The target is a bifunctional inhibitor/plant lipid transfer protein/seed storage helical domain-containing protein from Solanoideae, or one domain of it: MIWSMVLVVILYGNWEIKIVKGEVSESICREERRIGKKACMSVLVGMNPSAECCERARVTHEECFCPIITPKLAAILNPKRIIRLIQGCGRTVPRNFKCGSITTPP

The starting binder is a helical minibinder of 80 residues: SLEEEIFEIFIDLADVLLPILKELRAKQGDIDSEQVLKDMDIVKEIAKKGLRGEATEPEIDEMFTRAIRIVDTIKAIAAQ

Predicted structure:
Amino acid sequence: MIWSMVLVVILYGNWEIKIVKGEVSESICREERRIGKKACMSVLVGMNPSAECCERARVTHEECFCPIITPKLAAILNPKRIIRLIQGCGRTVPRNFKCGSITTPP
Amino acid sequence: SLEEEIFEIFIDLADVLLPILKELRAKQGDIDSEQVLKDMDIVKEIAKKGLRGEATEPEIDEMFTRAIRIVDTIKAIAAQ
Repeated sequence: MIWSMVLVVILYGNWEIKIVKGEVSESICREERRIGKKACMSVLVGMNPSAECCERARVTHEECFCPIITPKLAAILNPKRIIRLIQGCGRTVPRNFKCGSITTPP
Repeated sequence: SLEEEIFEIFIDLADVLLPILKELRAKQGDIDSEQVLKDMDIVKEIAKKGLRGEATEPEIDEMFTRAIRIVDTIKAIAAQ
């Protein structure tokens, strides 16, 4: 019985260590991006963020969403407005931070 | 892949924004939405081609151009 518990810890620990050690796995990042785009898409057309959108803005990892922001996609976003809304949702936005093709204000 | 996810963003663009456009039409009466509905259909079709690896670079450029117009048109309607 002790050996079974050790094996479980090693196997699950490796998975947990991998997730913590490697920041966020690509499959988790893909899911974060999927949920965030659906929750926040209406913000693109001038609507205020919903409670769900604000929750995603607070919890989504920047290493997950920054790589998808290409120059062409950034042209659809209103980056200054989006940054202001993210801050209003309670997320700290670092100054002069490069997120894909956009850079946050000084 | 991130390229595939970008195409999925554009498929979802129409699906998420269409109910918003319908709500705006109901609140503001008869508004001209023919072009934005056509843009949504075309964006969705090109994005589906992109997921199959069949979209050309001019088609992808068209997809982005129409998507910008969709966003701008709905923003203008919402501001009325």

The site on the target combines charged and hydrophobic surfaces. From the binder's first helix, E5 forms salt bridges with target R30 and R33, and D12 forms one with target K37. From its third helix, E57 and D61 pair with target K72. Nonpolar side chains on both helices lie against target M41, V45, M47, P67, I68 and I76. All structures here are computed, and every effect on binding is judged by prediction, with no laboratory measurement. Each variant is compared with the parent sequence, meaning the best design up to that point.

The first variant, I20R, is predicted to be harmless. In the parent sequence, this isoleucine on the first helix rests against target M47, whereas the arginine finds no stable partner. Giving up that hydrophobic contact has no clear cost, which suggests that it contributes little. With nothing gained, the parent sequence stays as it is.

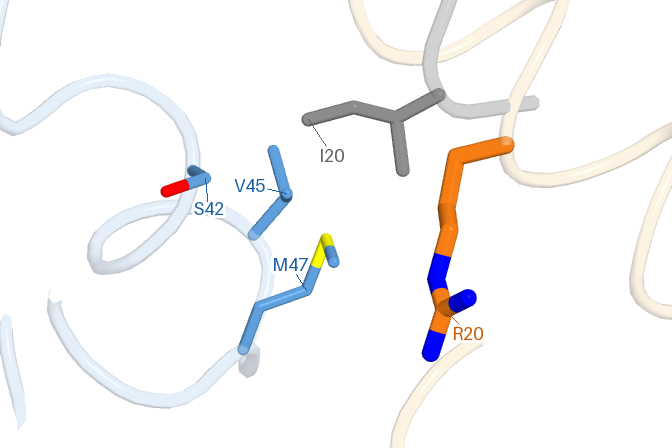
I20R is shown near target S42, V45 and M47, with the old side chain in gray, the new one in orange and target residues in blue. Throughout, dashed lines are the polar contacts of just the one model drawn; a bond that most other predictions lack is treated as absent in the text.

With L2R, near the start of the first helix, predicted affinity is lower. The leucine lies against target R33 and P67. The arginine forms a salt bridge with target E26 and touches target I68, but it also brings a positive charge close to R33, and binder I6 loses its contact with target I68. Repulsion may outweigh the new pairing, and the change is not kept.

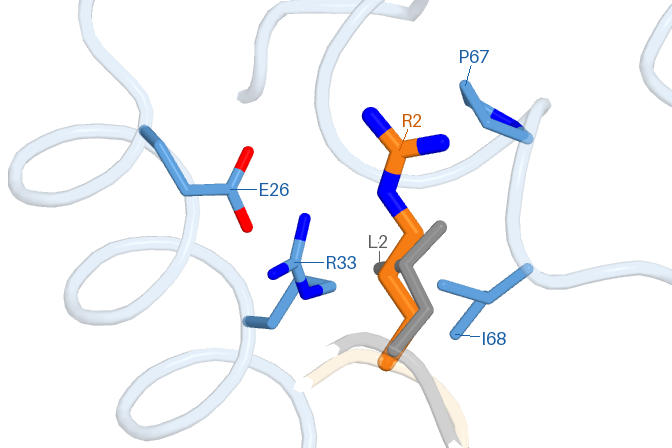
L2R is shown with target E26, R33, P67 and I68.

D12Q, in the middle of the first helix, is computed to be unfavorable. The aspartate both rests against target K37 and pairs with its charge. Glutamine still touches K37 and also reaches target M41, but a neutral amide cannot form a salt bridge. The added packing appears to be a poor exchange for that attraction, so D12 stays.

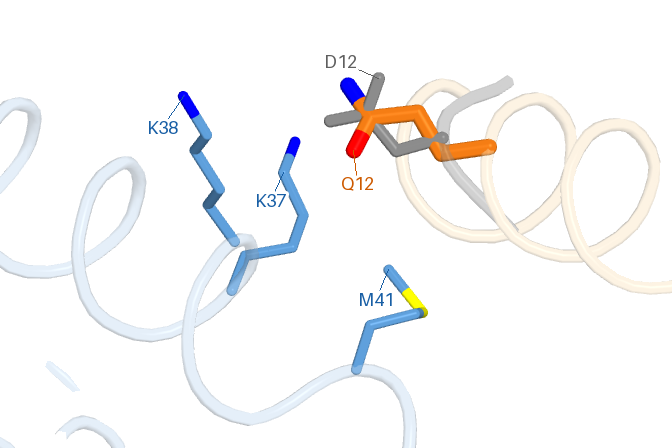
D12Q is shown beside target K37, K38 and M41.

Farther along the same helix, L17R is predicted to be harmful. The leucine meets target V45, while the arginine makes no lasting contact with the target. One plausible reading is that a long, charged side chain is poorly accommodated beside this nonpolar patch, where nothing offsets its charge. The variant is set aside.

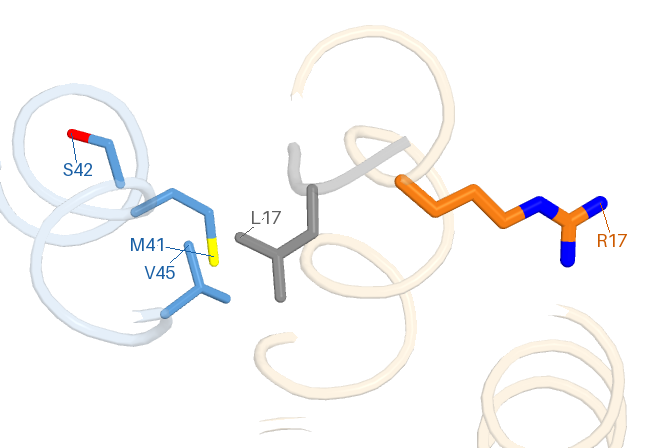
L17R is shown near target M41, S42 and V45.

Predicted affinity is much lower with E5D. The glutamate bridges to target R30 and R33, despite lying near the negative charge of target E26. With aspartate, the binder cannot be placed reliably on the target, so there are no new contacts to interpret. Aspartate keeps the charge but is one methylene group shorter, which suggests that reach matters here. E5 is retained.

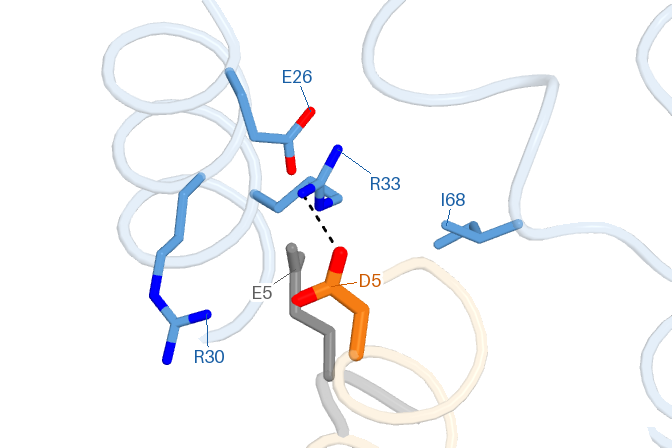
E5D is shown with target E26, R30, R33 and I68.

L2E is computed to be unfavorable. It replaces the leucine that touches target R33 and P67 with an acid, and the modelled complex becomes too uncertain to show why this hurts. Both a positive and a negative side chain fare worse than leucine in this parent sequence, hinting that charge is unwelcome at position 2. The change is dropped.

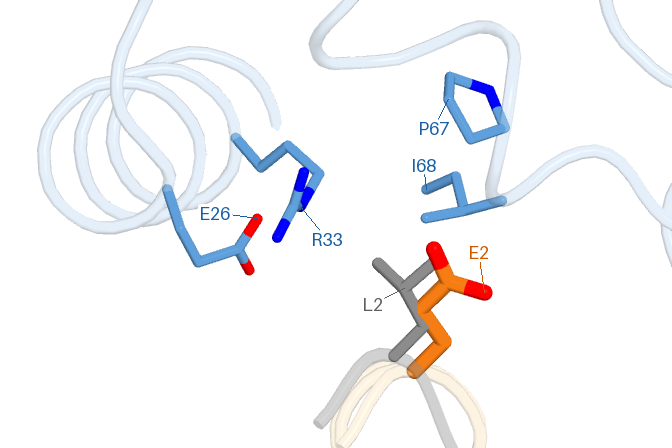
L2E is shown among target E26, R33, P67 and I68.

E5Q is predicted to be very harmful. Glutamine has about the length of glutamate but lacks the charge that pairs with target R30 and R33, and no dependable binding arrangement emerges. Read together with E5D, this implies that the position needs both the negative charge and the length to deliver it. The parent sequence keeps its glutamate.

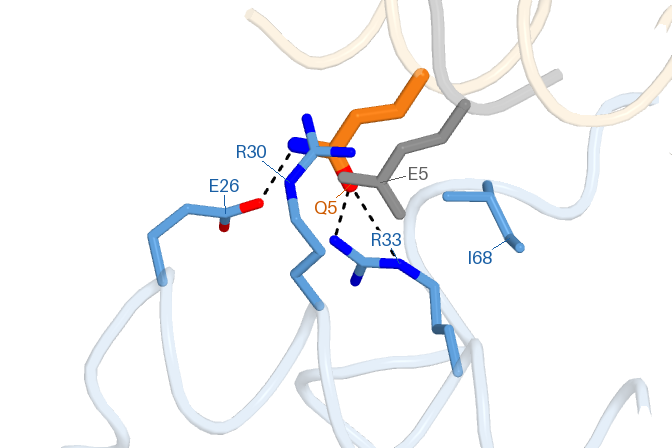
E5Q is shown beside target E26, R30, R33 and I68.

On the binder's third helix, I68L is computed to be favorable. Both isoleucine and leucine sit against target I76, but in the variant binder V71 joins that contact, while binder E57 loses its salt bridge to target K72. Leucine branches farther from the backbone, which may let the helix settle more comfortably around I76. This variant becomes the parent sequence.

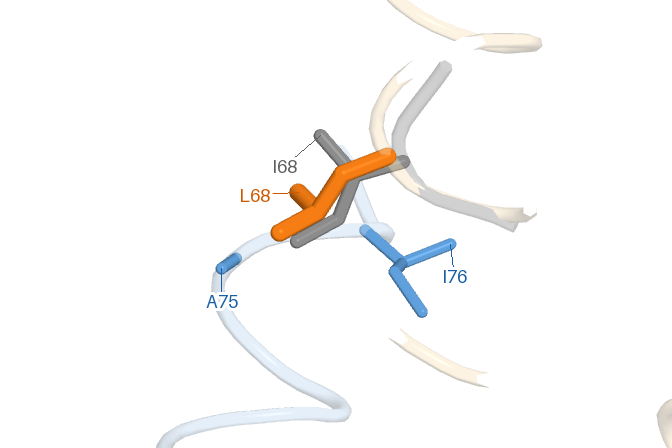
Binder change I68L is shown with target A75 and I76, with the old binder superimposed on the new pose.

With F64V, a turn earlier on that helix, predicted affinity is lower. Either side chain touches target K72, so the differences lie elsewhere. Binder I9 and V16 gain contacts with target L73 and M41, respectively, and the E57 salt bridge returns, but binder L13 parts from target L44 and binder V71 from target I76. The smaller valine may shift how the helices sit. F64 stays.

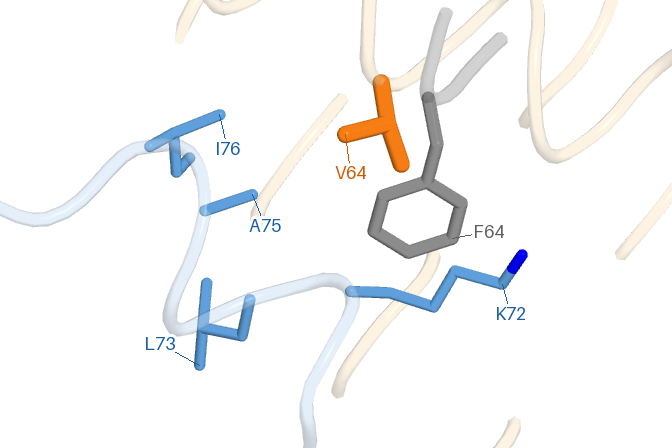
F64V is shown with target K72, L73, A75 and I76.

I9F, on the first helix, is predicted to be helpful. Isoleucine touches only target K37, whereas phenylalanine also reaches target M41 and L73. The ring seems to fill hydrophobic space that isoleucine leaves open. Nearby, binder E5 gains packing against target R30, D12 a salt bridge to target K38, and V16 a contact with M41. Binder L2 loses its contacts with target R33 and P67, and I6 its contact with target I68. The change is carried forward alongside I68L.

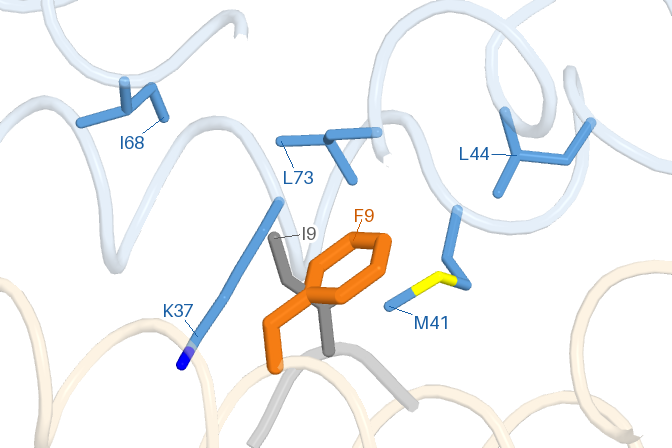
I9F is shown among target K37, M41, L44, I68 and L73.

Predicted affinity is higher with L17A. The leucine lies against target V45, which the alanine only grazes. Binder F9 now extends to target L44 and V16 to target S42, while the E5 packing against R30, the D12 bridge to K38 and a contact between binder I20 and S42 disappear. Removing bulk may let the first helix seat better. That would also fit L17R, where the large, charged replacement is a likelier problem than the lost V45 contact. L17A joins the parent sequence.

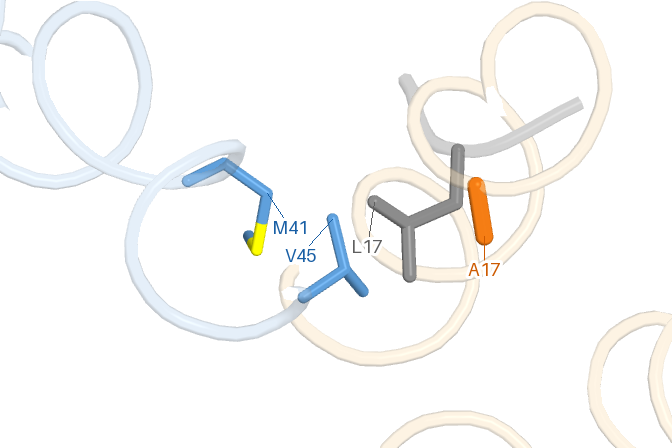
L17A is shown beside target M41 and V45.

I20E is computed to be neutral. The isoleucine's contact with target M47 gives way to one between the glutamate and target V45. Binder L13 picks up target L44, and binder K75 lets go of V45. As with I20R, the position seems to tolerate a charged side chain without benefiting from it, and the change is not adopted.

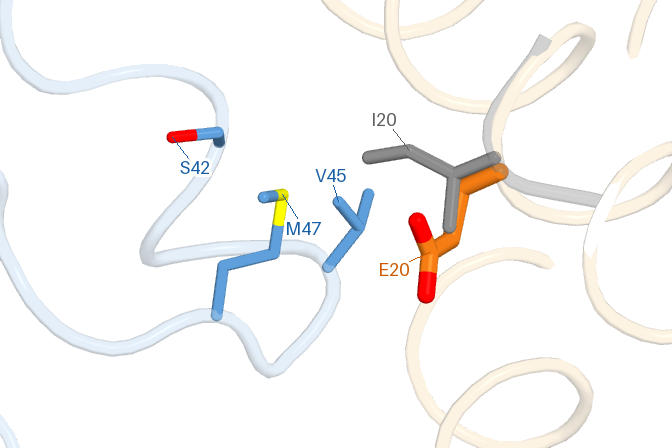
I20E is shown near target S42, V45 and M47.

D12K is computed to be strongly unfavorable. The aspartate pairs with target K37, and with lysine in its place the prediction no longer settles on a trustworthy complex. Reversing the charge probably turns attraction into repulsion. The series at this position supports that reading, since neutral glutamine is worse than aspartate and positive lysine is far worse. D12 is kept.

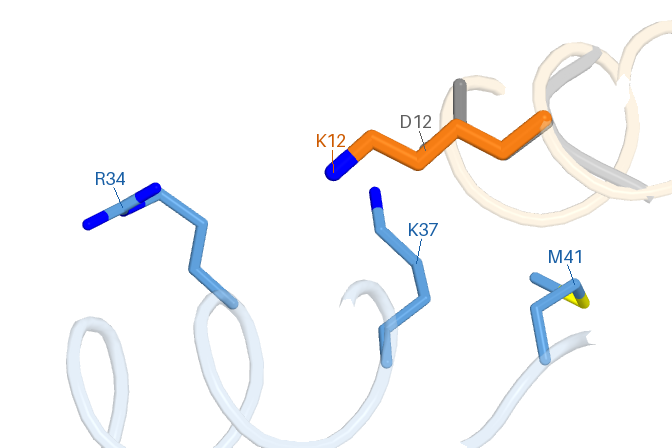
D12K is shown with target R34, K37 and M41, with the variant superimposed on the earlier design's pose.

With F10I, on the first helix, predicted affinity is lower. Phenylalanine rests on target I76, but the shorter isoleucine hardly reaches it. The contact with target I68 also passes from binder L2 to I6. The likely cost is poorer coverage of the hydrophobic I76 side chain, and the parent sequence retains F10.

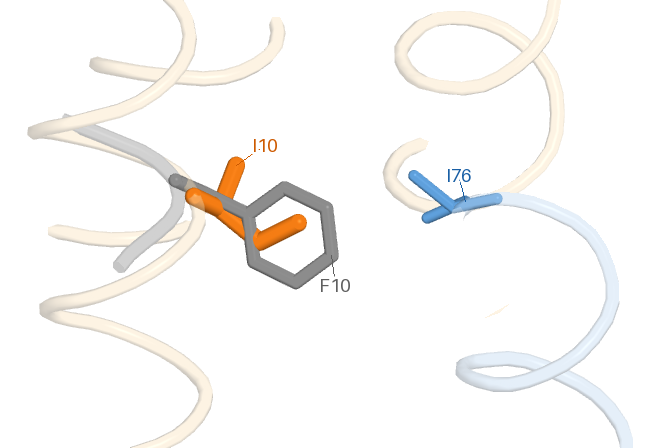
F10I is shown next to target I76.

F64E is predicted to be harmful. In the current parent sequence, the ring spreads across target K72, L73 and I76. Glutamate keeps contact with K72 and adds a salt bridge to it, but leaves the two hydrophobic residues. Even with binder E5 no longer close to the like charge of target E26, the trade does not pay. Together with F64V, this points to a need for a large nonpolar side chain, and F64 remains.

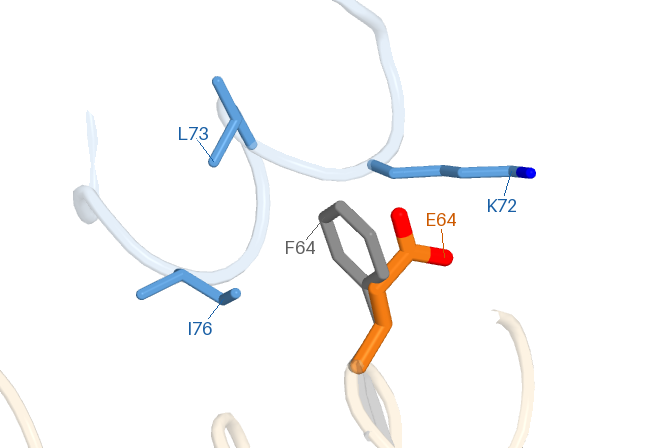
F64E is shown beside target K72, L73 and I76.

Predicted affinity is about the same with D61N, on the third helix. The aspartate's salt bridge to target K72 becomes a hydrogen bond from asparagine, and binder I20 gains a contact with target S42. A neutral polar partner appears sufficient for this lysine, in contrast to what D12Q suggests for target K37. The parent sequence is unchanged.

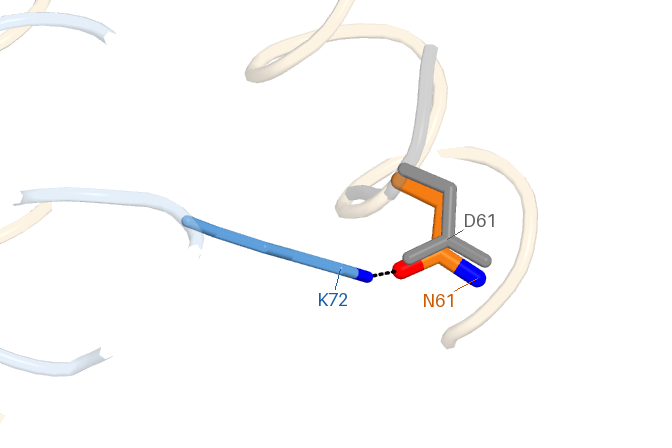
D61N is shown next to target K72.

K75N, toward the end of the third helix, is computed to be favorable. The lysine leans on target V45, whereas the asparagine forms hydrogen bonds to the backbone of target L44 and G46. Binder I20 also gains contact with target S42, though it does so in D61N without benefit. The backbone bonds are therefore the likelier explanation, since a short amide can satisfy exposed peptide groups with little loss of flexibility. The change enters the parent sequence.

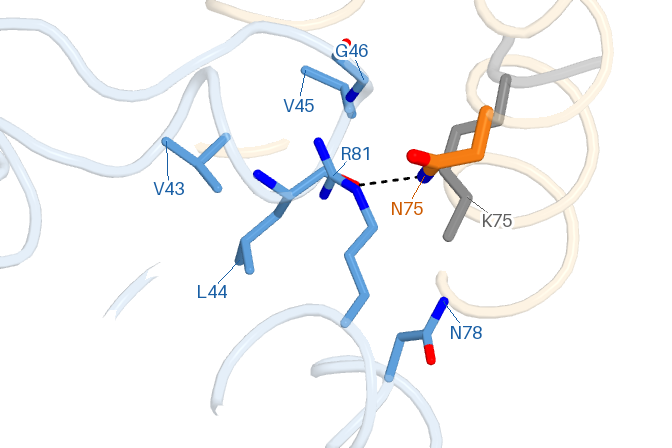
K75N is shown among target V43, L44, V45, G46, N78 and R81.

L2A is predicted to be harmless. In this parent sequence the leucine touches target I68, and alanine has no consistent contact to replace that. The leucine's packing thus seems dispensable, which fits the idea that L2R and L2E suffer from their charges, although those variants come from a different parent sequence. L2A brings no gain and is not kept.

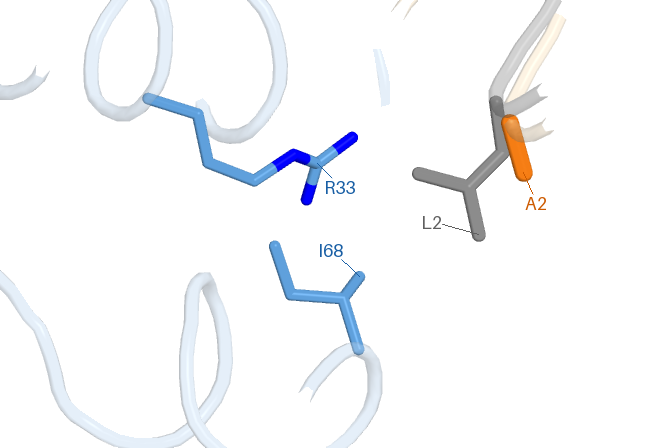
L2A is shown near target R33 and I68.

L2P leaves predicted affinity essentially unchanged. Proline likewise gives up the contact with target I68 and finds no regular partner. It often disrupts helices, but is usually tolerated in the first turn, where its missing backbone hydrogen is not needed, and that may apply here. The leucine stays.

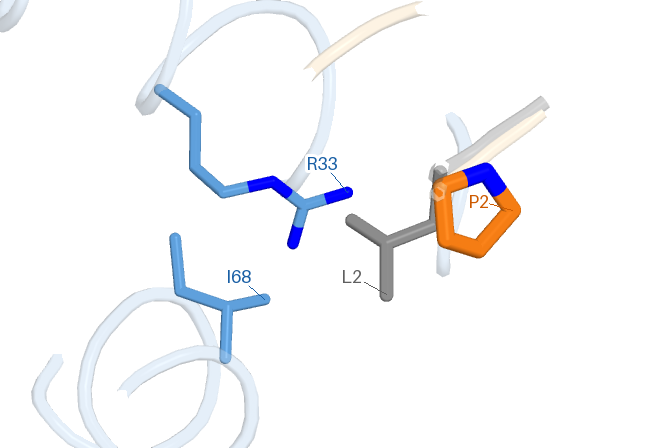
L2P is shown with target R33 and I68.

The best design overall is I9F+L17A+I68L+K75N, which has a confidently modelled interface and a much higher predicted affinity than the starting binder: SLEEEIFEFFIDLADVALPILKELRAKQGDIDSEQVLKDMDIVKEIAKKGLRGEATEPEIDEMFTRALRIVDTINAIAAQ

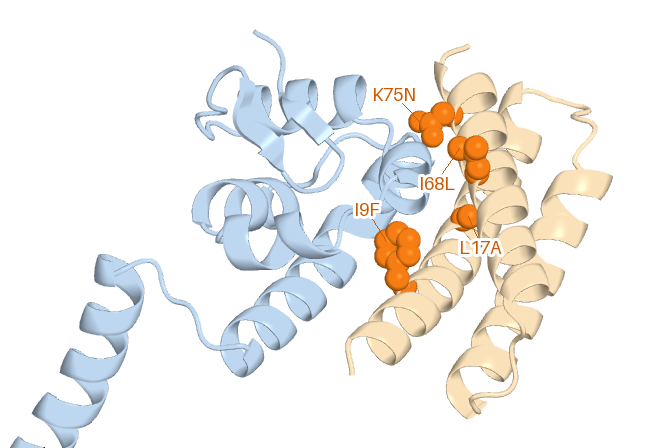
The final complex is shown with the target in pale blue, the binder in pale orange and the side chains that differ from the start as orange spheres.

Against this target, the predictions favor a binder that combines well-placed acids with broad hydrophobic packing. Binder position 5 calls for glutamate to reach target R30 and R33, and position 12 for a negative charge opposite target K37. Phenylalanine is preferred at position 9, against target K37, M41, L44 and L73, and at positions 10 and 64, which join leucine 68 around target I76. Binder L13, V16 and I74 extend the packing over target M41, S42 and V45, although no variant tests them. A small side chain suits position 17, and asparagine at 75 suits the target backbone at L44 and G46.

There is more freedom at binder position 20, which accepts either charge, at 61, where aspartate or asparagine can meet target K72, and at 2, which accepts alanine or proline. The predictions argue against shortening or neutralizing E5, removing or reversing the charge of D12, and placing a charge at position 2 or arginine at 17. They also disfavor giving up the aromatic rings, even when the replacement offers a new salt bridge.